# Fitting a nanobody to the helical face of acylphosphatase

A surface of short side chains, exposed backbone and scattered charges poses a problem of fit: a binder must cover the nonpolar atoms without leaving buried polar groups unpaired. The site considered here, on an acylphosphatase from Pseudomonadota, is such a surface. Its helices present alanine, leucine, threonine and tryptophan, with charged residues nearby. All structures and binding effects described here are predicted by computation, and none has been measured.

Target sequence: MQFQNILQFDKARWMMAKRLTIEGRVQGVGYRASFAGTALALGLAGWVRNRRNGAVEACIDGDAAAIETIILWAKRGPPAALVRNVTIEDAGELLLSDGSFKILPTQ

Starting nanobody: EVQLVESGGGLVQPGRSLTLSCAASGSNFSNHWDGWYRQAPGKQRELVAAINSAGELYADSVKGRFTISRDNAKNSIYLQMNSLRPEDTALYYCARIGGRGSRYTYWGQGTQVTVSS

Folding the sequences together gives this model.
């Protein structure tokens, strides 16, 4: 029991980064700035950017509880946003290795 | 170091209410997130509700029934649970999530809530 609990904690801490695709009325409403502020408050690393197709895309890494919290936040967004869908995928490698959270240029 | 101690759990009948409390010590940040999580037997721990200075978030399964709050002066976090159902049966954990310069979540020991006839 004790040995298994230790291994479970280690594996949980090694949760892979998550990639979010956020669709809806999510550009031009302060979504990226609010996402970045939330990520920093939760101690998450990663990035957020607009996509040319109108979506917001993010990559996040950090503690499992912080990741769960920002995902729930992302489904709502800032007051002016209308989030239609949030797609969550496992990401293999975090692009930002220095632990920072950045707003990246539109792509 | 942050320490979190939950209280208020117990055995209640379906449809009844409980209030969980979490006393925090050792923290000096007011701009952090606090949350309540639960873990039912054989299931993964799940986020129930979270709160920061800007507002509250709720899992869909509890929205409209549960209310998270906190009192920064008492360094305490609360979960008001109304209209309890058997599927709310779980070990409930208070958590202080992340924060400036921290990647760790601090967890309490948990308080058991059992909803049964």
């Amino acid at each position: 029991m004790q040995f298994q609990n230790i291994l479970q904690f280690d594996k949980a801490r090694w949760m892979m980064a998550k990639r979010l695709t956020i669709e809806g009325r999510v550009q031009g409403v302060g979504y990226r700035a609010s996402f970045a502020g939330t990520a920093l408050a939760l101690g998450l690393a990663g990035w957020v950017r607009n996509r040319r197709n109108g979506a917001v895309e993010a990559c996040i890494d950090g503690d499992a509880a912080a990741i769960e919290t920002i995902i729930l936040w992302a489904k709502r967004g800032p007051p002016a946003a209308l989030v239609r869908n949030v797609t969550i995928e496992d990401a293999g490698e975090l692009l930002l290795s220095d632990g920072s959270f950045k707003i990246l240029p539109t792509q | 170091e942050v320490q979190l101690v939950e209280s208020g759990g117990g055995l209640v009948q379906p449809g009844r209410s409980l209030t969980l409390s979490c006393a925090a010590s050792g923290s000096n940040f007011s701009n952090h997130w606090d949350g309540w999580y639960r873990q039912a037997p054989g299931k993964q721990r799940e986020l129930v509700a979270a709160i920061n200075s800007a507002g509250e978030l709720y899992a869909d399964s509890v929205k409209g029934r549960f209310t998270i709050s906190r009192d920064n002066a008492k360094n305490s976090i609360y979960l008001q649970m109304n209209s309890l159902r058997p599927e709310d049966t779980a070990l409930y954990y208070c958590a202080r999530i992340g924060g400036r310069g921290s990647r760790y979540t601090y967890w309490g020991q948990g308080t058991q809530v059992t909803v049964s006839s």

Residues are numbered sequentially along each chain, without an antibody numbering scheme.

In the starting model, the binder's Trp33 (CDR1), Leu57 (CDR2) and Ile97 (CDR3) join framework residues Tyr37, Leu47 and Trp107 to cover a patch that includes target Leu42, Ala65, Thr69, Leu72 and Trp73. Hydrogen bonds link binder Tyr37 to target Ala65 and Thr69, binder Glu56 to target Arg76, binder Gly99 to target Ala41, and binder Thr105 to target Asp63. Each round makes a swap in the current lead, which at first is this nanobody.

## Round 1: Ser102Thr

Ser102Thr, in CDR3, is predicted to be harmless. Serine only grazes target Gly43, and threonine does the same, so the added methyl group appears to find nothing to cover. The starting design remains the current lead.

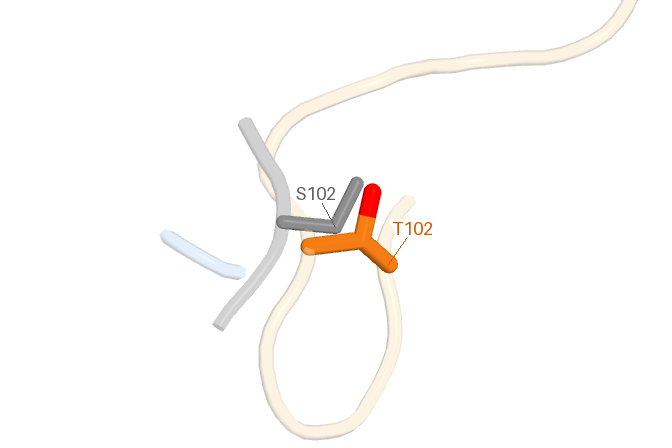
Ser102Thr is shown with the old side chain in gray and the new one in orange; target residues, blue in the close-ups, are too distant to be drawn here. Throughout, dashed lines are the polar contacts of just the one model drawn; only those that persist from model to model count as bonds in the text.

## Round 2: Leu57His

With Leu57His, in CDR2, predicted affinity is much lower. Leucine rests against target Leu72 and Trp73, whereas the histidine variant cannot be placed reliably on the target. A polar ring is probably a poor partner for these hydrophobic side chains, and leucine stays.

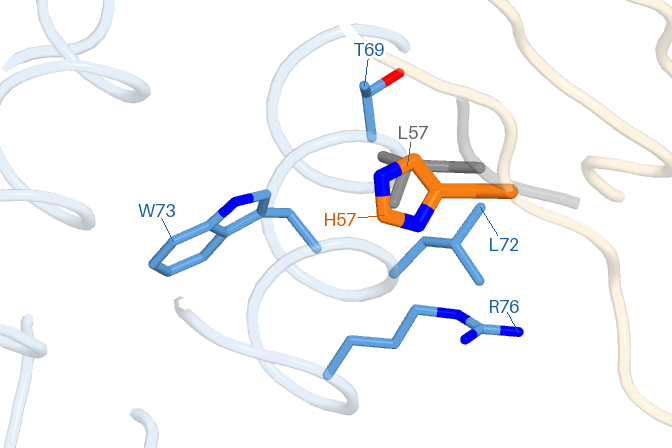
Leu57His is shown with target Thr69, Leu72, Trp73 and Arg76.

## Round 3: Asn31Leu

The CDR1 swap Asn31Leu leaves predicted affinity about the same. Asparagine brushes target Ala41, and leucine makes no lasting contact. A hydrophobic group generally pays only when it becomes buried, which seems not to happen here. The swap is not kept.

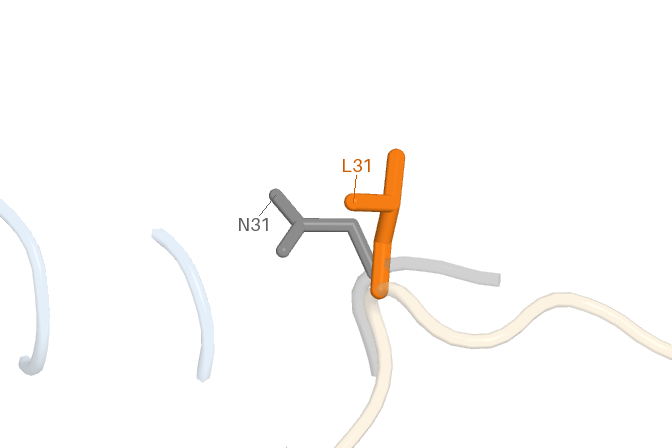
Asn31Leu is shown, with no target residue near enough to draw.

## Round 4: Arg100Pro

Arg100Pro, in CDR3, is predicted to be helpful. Arginine has no stable partner on the target, while proline sits against target Ala41. Next door, binder Gly99 moves its backbone hydrogen bond from the backbone of target Ala41 to that of Leu42. Binder Tyr37 loses its bond to target Thr69.

Proline's ring restricts backbone rotation, so it may hold the loop in a useful shape while supplying a small nonpolar contact. This variant becomes the current lead.

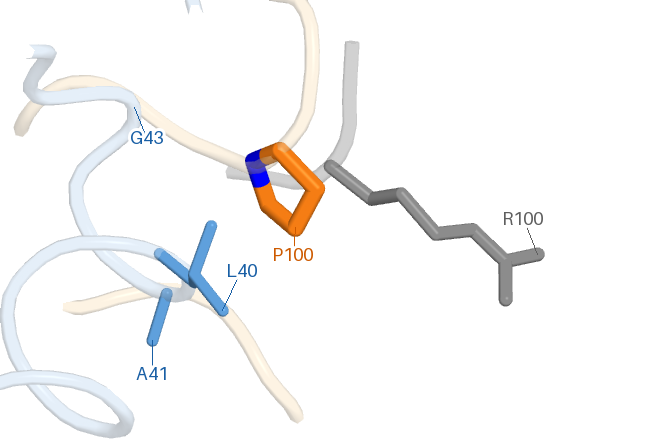
Arg100Pro appears beside target Leu40, Ala41 and Gly43.

## Round 5: Glu56Tyr

Predicted affinity is essentially unchanged by Glu56Tyr, in CDR2. Both residues bond to target Arg76 through their own backbone, which may explain why the negative charge is dispensable. Binder Trp33 gains contact with target Thr38 without evident benefit, and the current lead keeps glutamate.

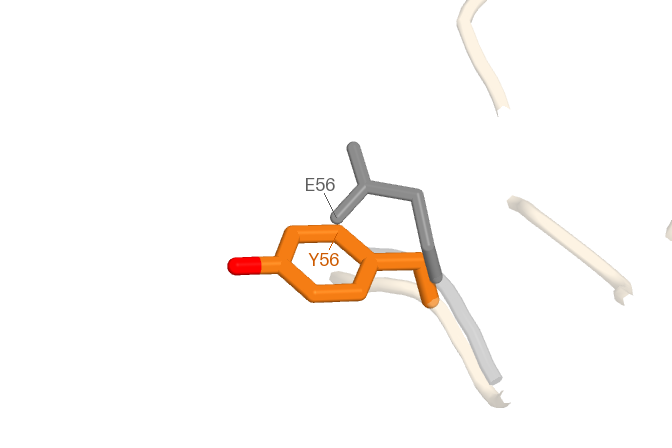
Glu56Tyr is shown without target residues, none being close enough to draw.

## Round 6: Leu57Tyr

Leu57Tyr is predicted to be very harmful. In place of leucine's packing against target Leu72 and Trp73, the model offers no dependable arrangement of the complex. Aromatic rings often pair well with tryptophan, but this longer, hydroxyl-tipped one may not fit the available space. The swap is dropped.

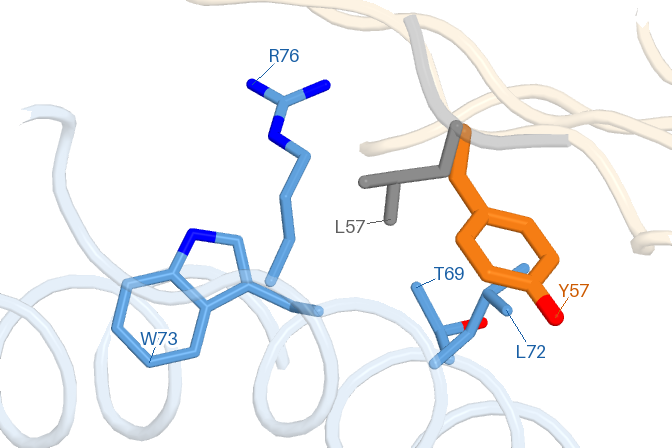
The Leu57Tyr variant is laid onto the earlier design's pose, with target Thr69, Leu72, Trp73 and Arg76.

## Round 7: Thr105Arg

Thr105Arg, in CDR3, lowers predicted affinity sharply. Threonine hydrogen-bonds to target Asp63 and lies against target Ala65; with arginine, the binder's placement becomes uncertain. An arginine near an aspartate suggests a salt bridge, but opposite charges still need suitable geometry. The short threonine probably matches the distance better, and it is retained.

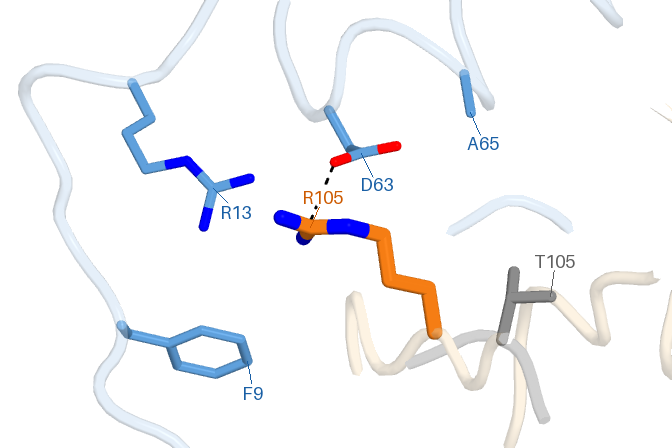
Thr105Arg is shown among target Phe9, Arg13, Asp63 and Ala65.

## Round 8: Gly98Trp

For Gly98Trp, in CDR3, predicted affinity is far lower. Despite its size, tryptophan only skims target Leu42, as glycine does. The binder shifts on the target, and its Gly99 loses the backbone bond to target Leu42. The loop may need glycine's small volume or its unusual range of backbone angles, and the swap is rejected.

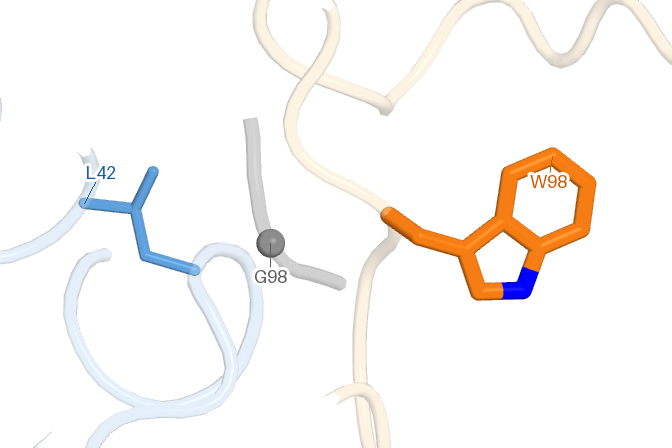
Gly98Trp is shown next to target Leu42.

## Round 9: Trp33Arg

The CDR1 swap Trp33Arg is predicted to be severely harmful. Tryptophan covers target Leu42 and Thr69, while the arginine variant has no well-defined binding position. Exchanging a broad ring for a flexible, charged chain probably removes packing and puts a charge in largely nonpolar surroundings. Tryptophan stays.

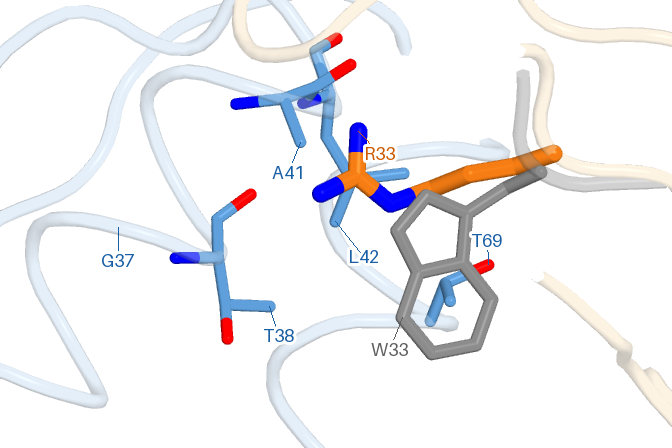
The Trp33Arg variant is laid onto the earlier design's pose, with target Gly37, Thr38, Ala41, Leu42 and Thr69.

## Round 10: Gly99Leu

Gly99Leu, in CDR3, gives lower predicted affinity. Leucine makes a nonpolar contact with target Ala41, but glycine's bond to the backbone of target Leu42 disappears. The bulky side chain may keep the two backbones from approaching closely. The current lead stands.

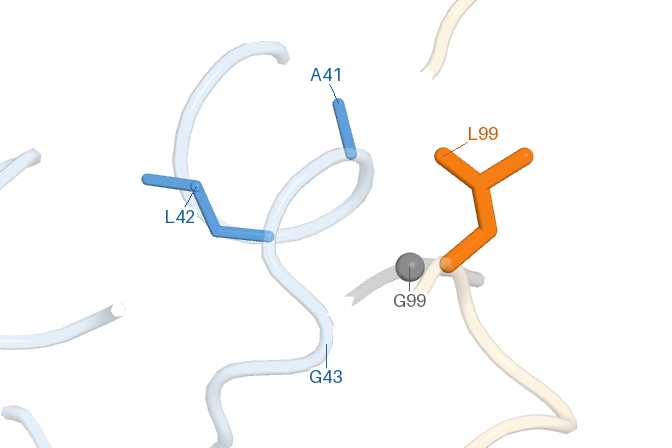
Gly99Leu is shown with target Ala41, Leu42 and Gly43.

## Round 11: Ala50Tyr

Ala50Tyr, in CDR2, is predicted to be strongly harmful. Alanine only just reaches target Thr69, which might suggest a gap to fill, yet tyrosine yields no trustworthy model of the complex. A light contact need not mean spare room, and the ring probably crowds the interface. Alanine is kept.

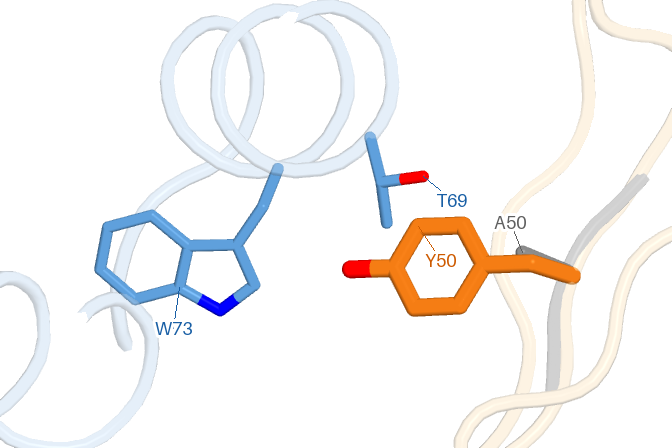
The Ala50Tyr variant is laid onto the earlier design's pose, beside target Thr69 and Trp73.

## Round 12: Leu57Arg

With Leu57Arg, predicted affinity is much lower. Once leucine's contact with target Leu72 and Trp73 is removed, the binder again has no reliable placement. Histidine, tyrosine and arginine all introduce polar groups and change the shape, so this patch seems to prefer a compact hydrocarbon. Leucine remains in the current lead.

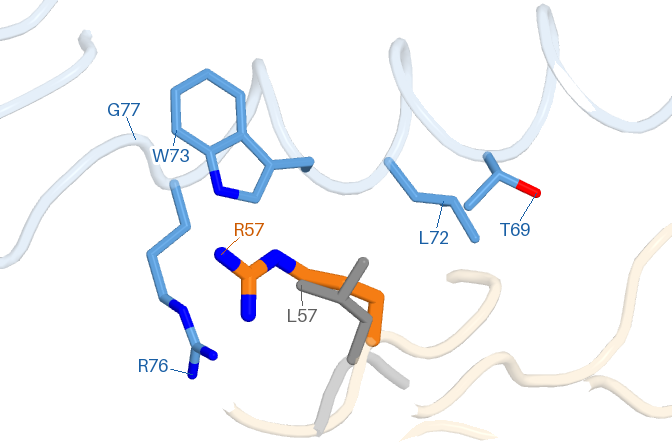
Leu57Arg appears with target Thr69, Leu72, Trp73, Arg76 and Gly77.

## Round 13: Ile97Tyr

Ile97Tyr, in CDR3, is predicted to be harmful. Isoleucine lies against target Ala65 and Ala66. Tyrosine contacts target Leu42, Ala65 and Thr69 and hydrogen-bonds to that threonine, while binder Trp33 reaches target Ala41.

However, the contact with target Ala66 is lost, as is the backbone bond between binder Gly99 and target Leu42. The ring may gain its contacts by unseating the rest of the loop, and the swap is discarded.

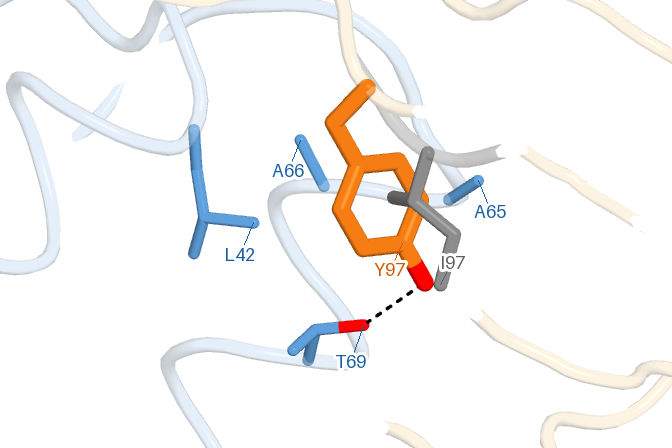
Ile97Tyr is shown with target Leu42, Ala65, Ala66 and Thr69.

## Round 14: Gly99Ser

Gly99Ser is predicted to be harmless. The backbone bond to target Leu42 gives way to glancing contacts along target Leu40 to Gly43, and binder Tyr37 regains its bond to target Thr69.

Both serine and leucine at binder position 99 lose the backbone bond, so that loss alone cannot explain round 10. Serine's smaller size or the recovered hydrogen bond may account for the difference. With no gain, glycine stays.

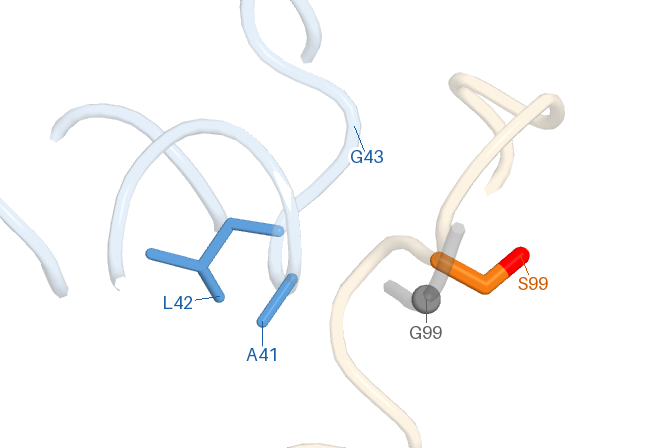
Gly99Ser is shown beside target Ala41, Leu42 and Gly43.

## Round 15: Tyr104Lys

With Tyr104Lys, in CDR3, predicted affinity is higher. Both side chains make only marginal contact with target Asp63. Elsewhere, binder Ser102 gains a hydrogen bond to the backbone of target Gly43, and binder Pro100 loses its packing against target Ala41.

The direct contacts do not explain the gain. Lysine may attract the aspartate from a distance or let the loop settle differently. The swap joins Arg100Pro in the current lead.

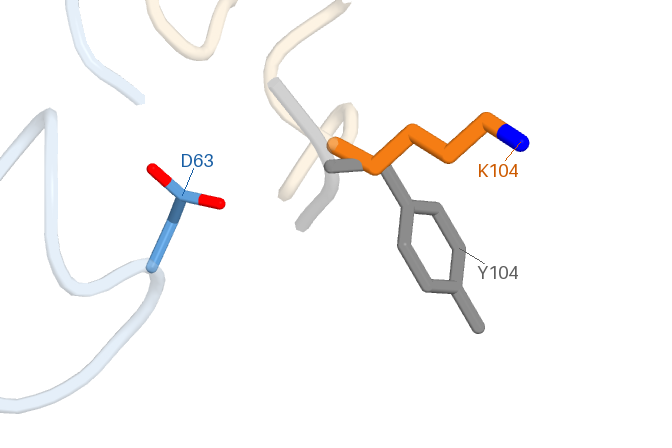
Tyr104Lys is shown with target Asp63.

## Round 16: Pro100Tyr

Pro100Tyr is predicted to be harmful. Proline lightly touches target Leu40, Ala41 and Gly43, whereas tyrosine holds no steady contact. Hydrogen bonds vanish along the loop: from binder Gly99 to target Leu42, from binder Ser102 to target Gly43, and from the backbone of binder Thr105 to target Asp63. These dispersed losses support the inference that proline shapes CDR3 better than arginine or tyrosine does, and it is retained.

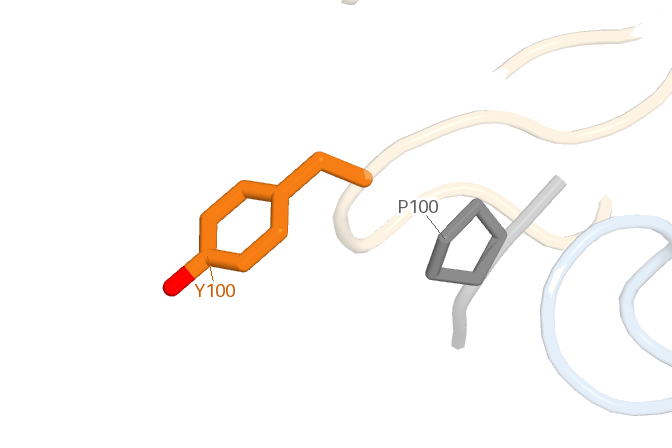
Pro100Tyr is shown with the old binder laid onto the new pose and no target residue near enough to draw.

## The resulting design

The best design overall is Arg100Pro/Tyr104Lys. Its predicted affinity is much higher than that of the starting nanobody, and its interface is modelled with confidence.

Final sequence: EVQLVESGGGLVQPGRSLTLSCAASGSNFSNHWDGWYRQAPGKQRELVAAINSAGELYADSVKGRFTISRDNAKNSIYLQMNSLRPEDTALYYCARIGGPGSRKTYWGQGTQVTVSS

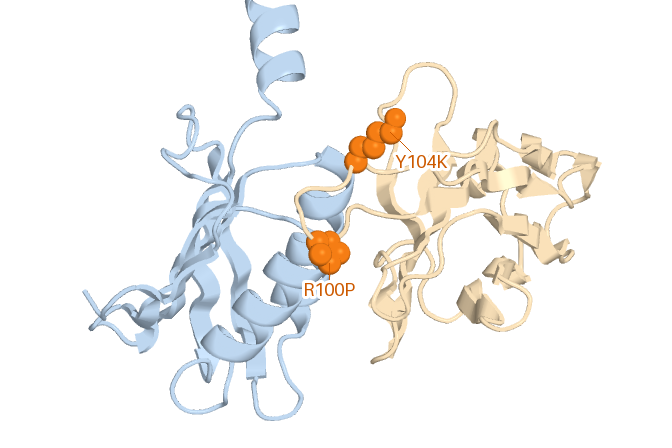
The whole final complex is shown with the target in pale blue, the binder in pale orange and the Arg100Pro/Tyr104Lys side chains as orange spheres.

## What this target wants from a binder

The predictions favor a closely fitted hydrophobic center. Binder Trp33 spreads a broad ring over target Thr38, Leu42, Thr69 and Trp73. Branched hydrocarbons suit binder position 57, against target Leu72 and Trp73, and position 97, against target Leu42, Ala65 and Ala66. The binder's Tyr37, Leu47 and Trp107 complete this surface, although no swap tests them.

Around that center, the models favor a CDR3 shaped to hydrogen-bond with the target's backbone at Leu42 and Gly43 and with its Asp63. On the binder, this means glycine at 98, glycine or serine at 99, proline at 100, lysine at 104 and threonine at 105. Binder positions 31, 56 and 102 each tolerate the swap tried, though Ser102 is tested only before its hydrogen bond forms.

The predictions argue against polar or charged replacements for binder Leu57, arginine at 33 or 105, and bulky replacements at 50 and 97 through 100. On this surface, the computed gains come from CDR3 positions that initially have little contact with the target, while the residues of the packed center are left as they are.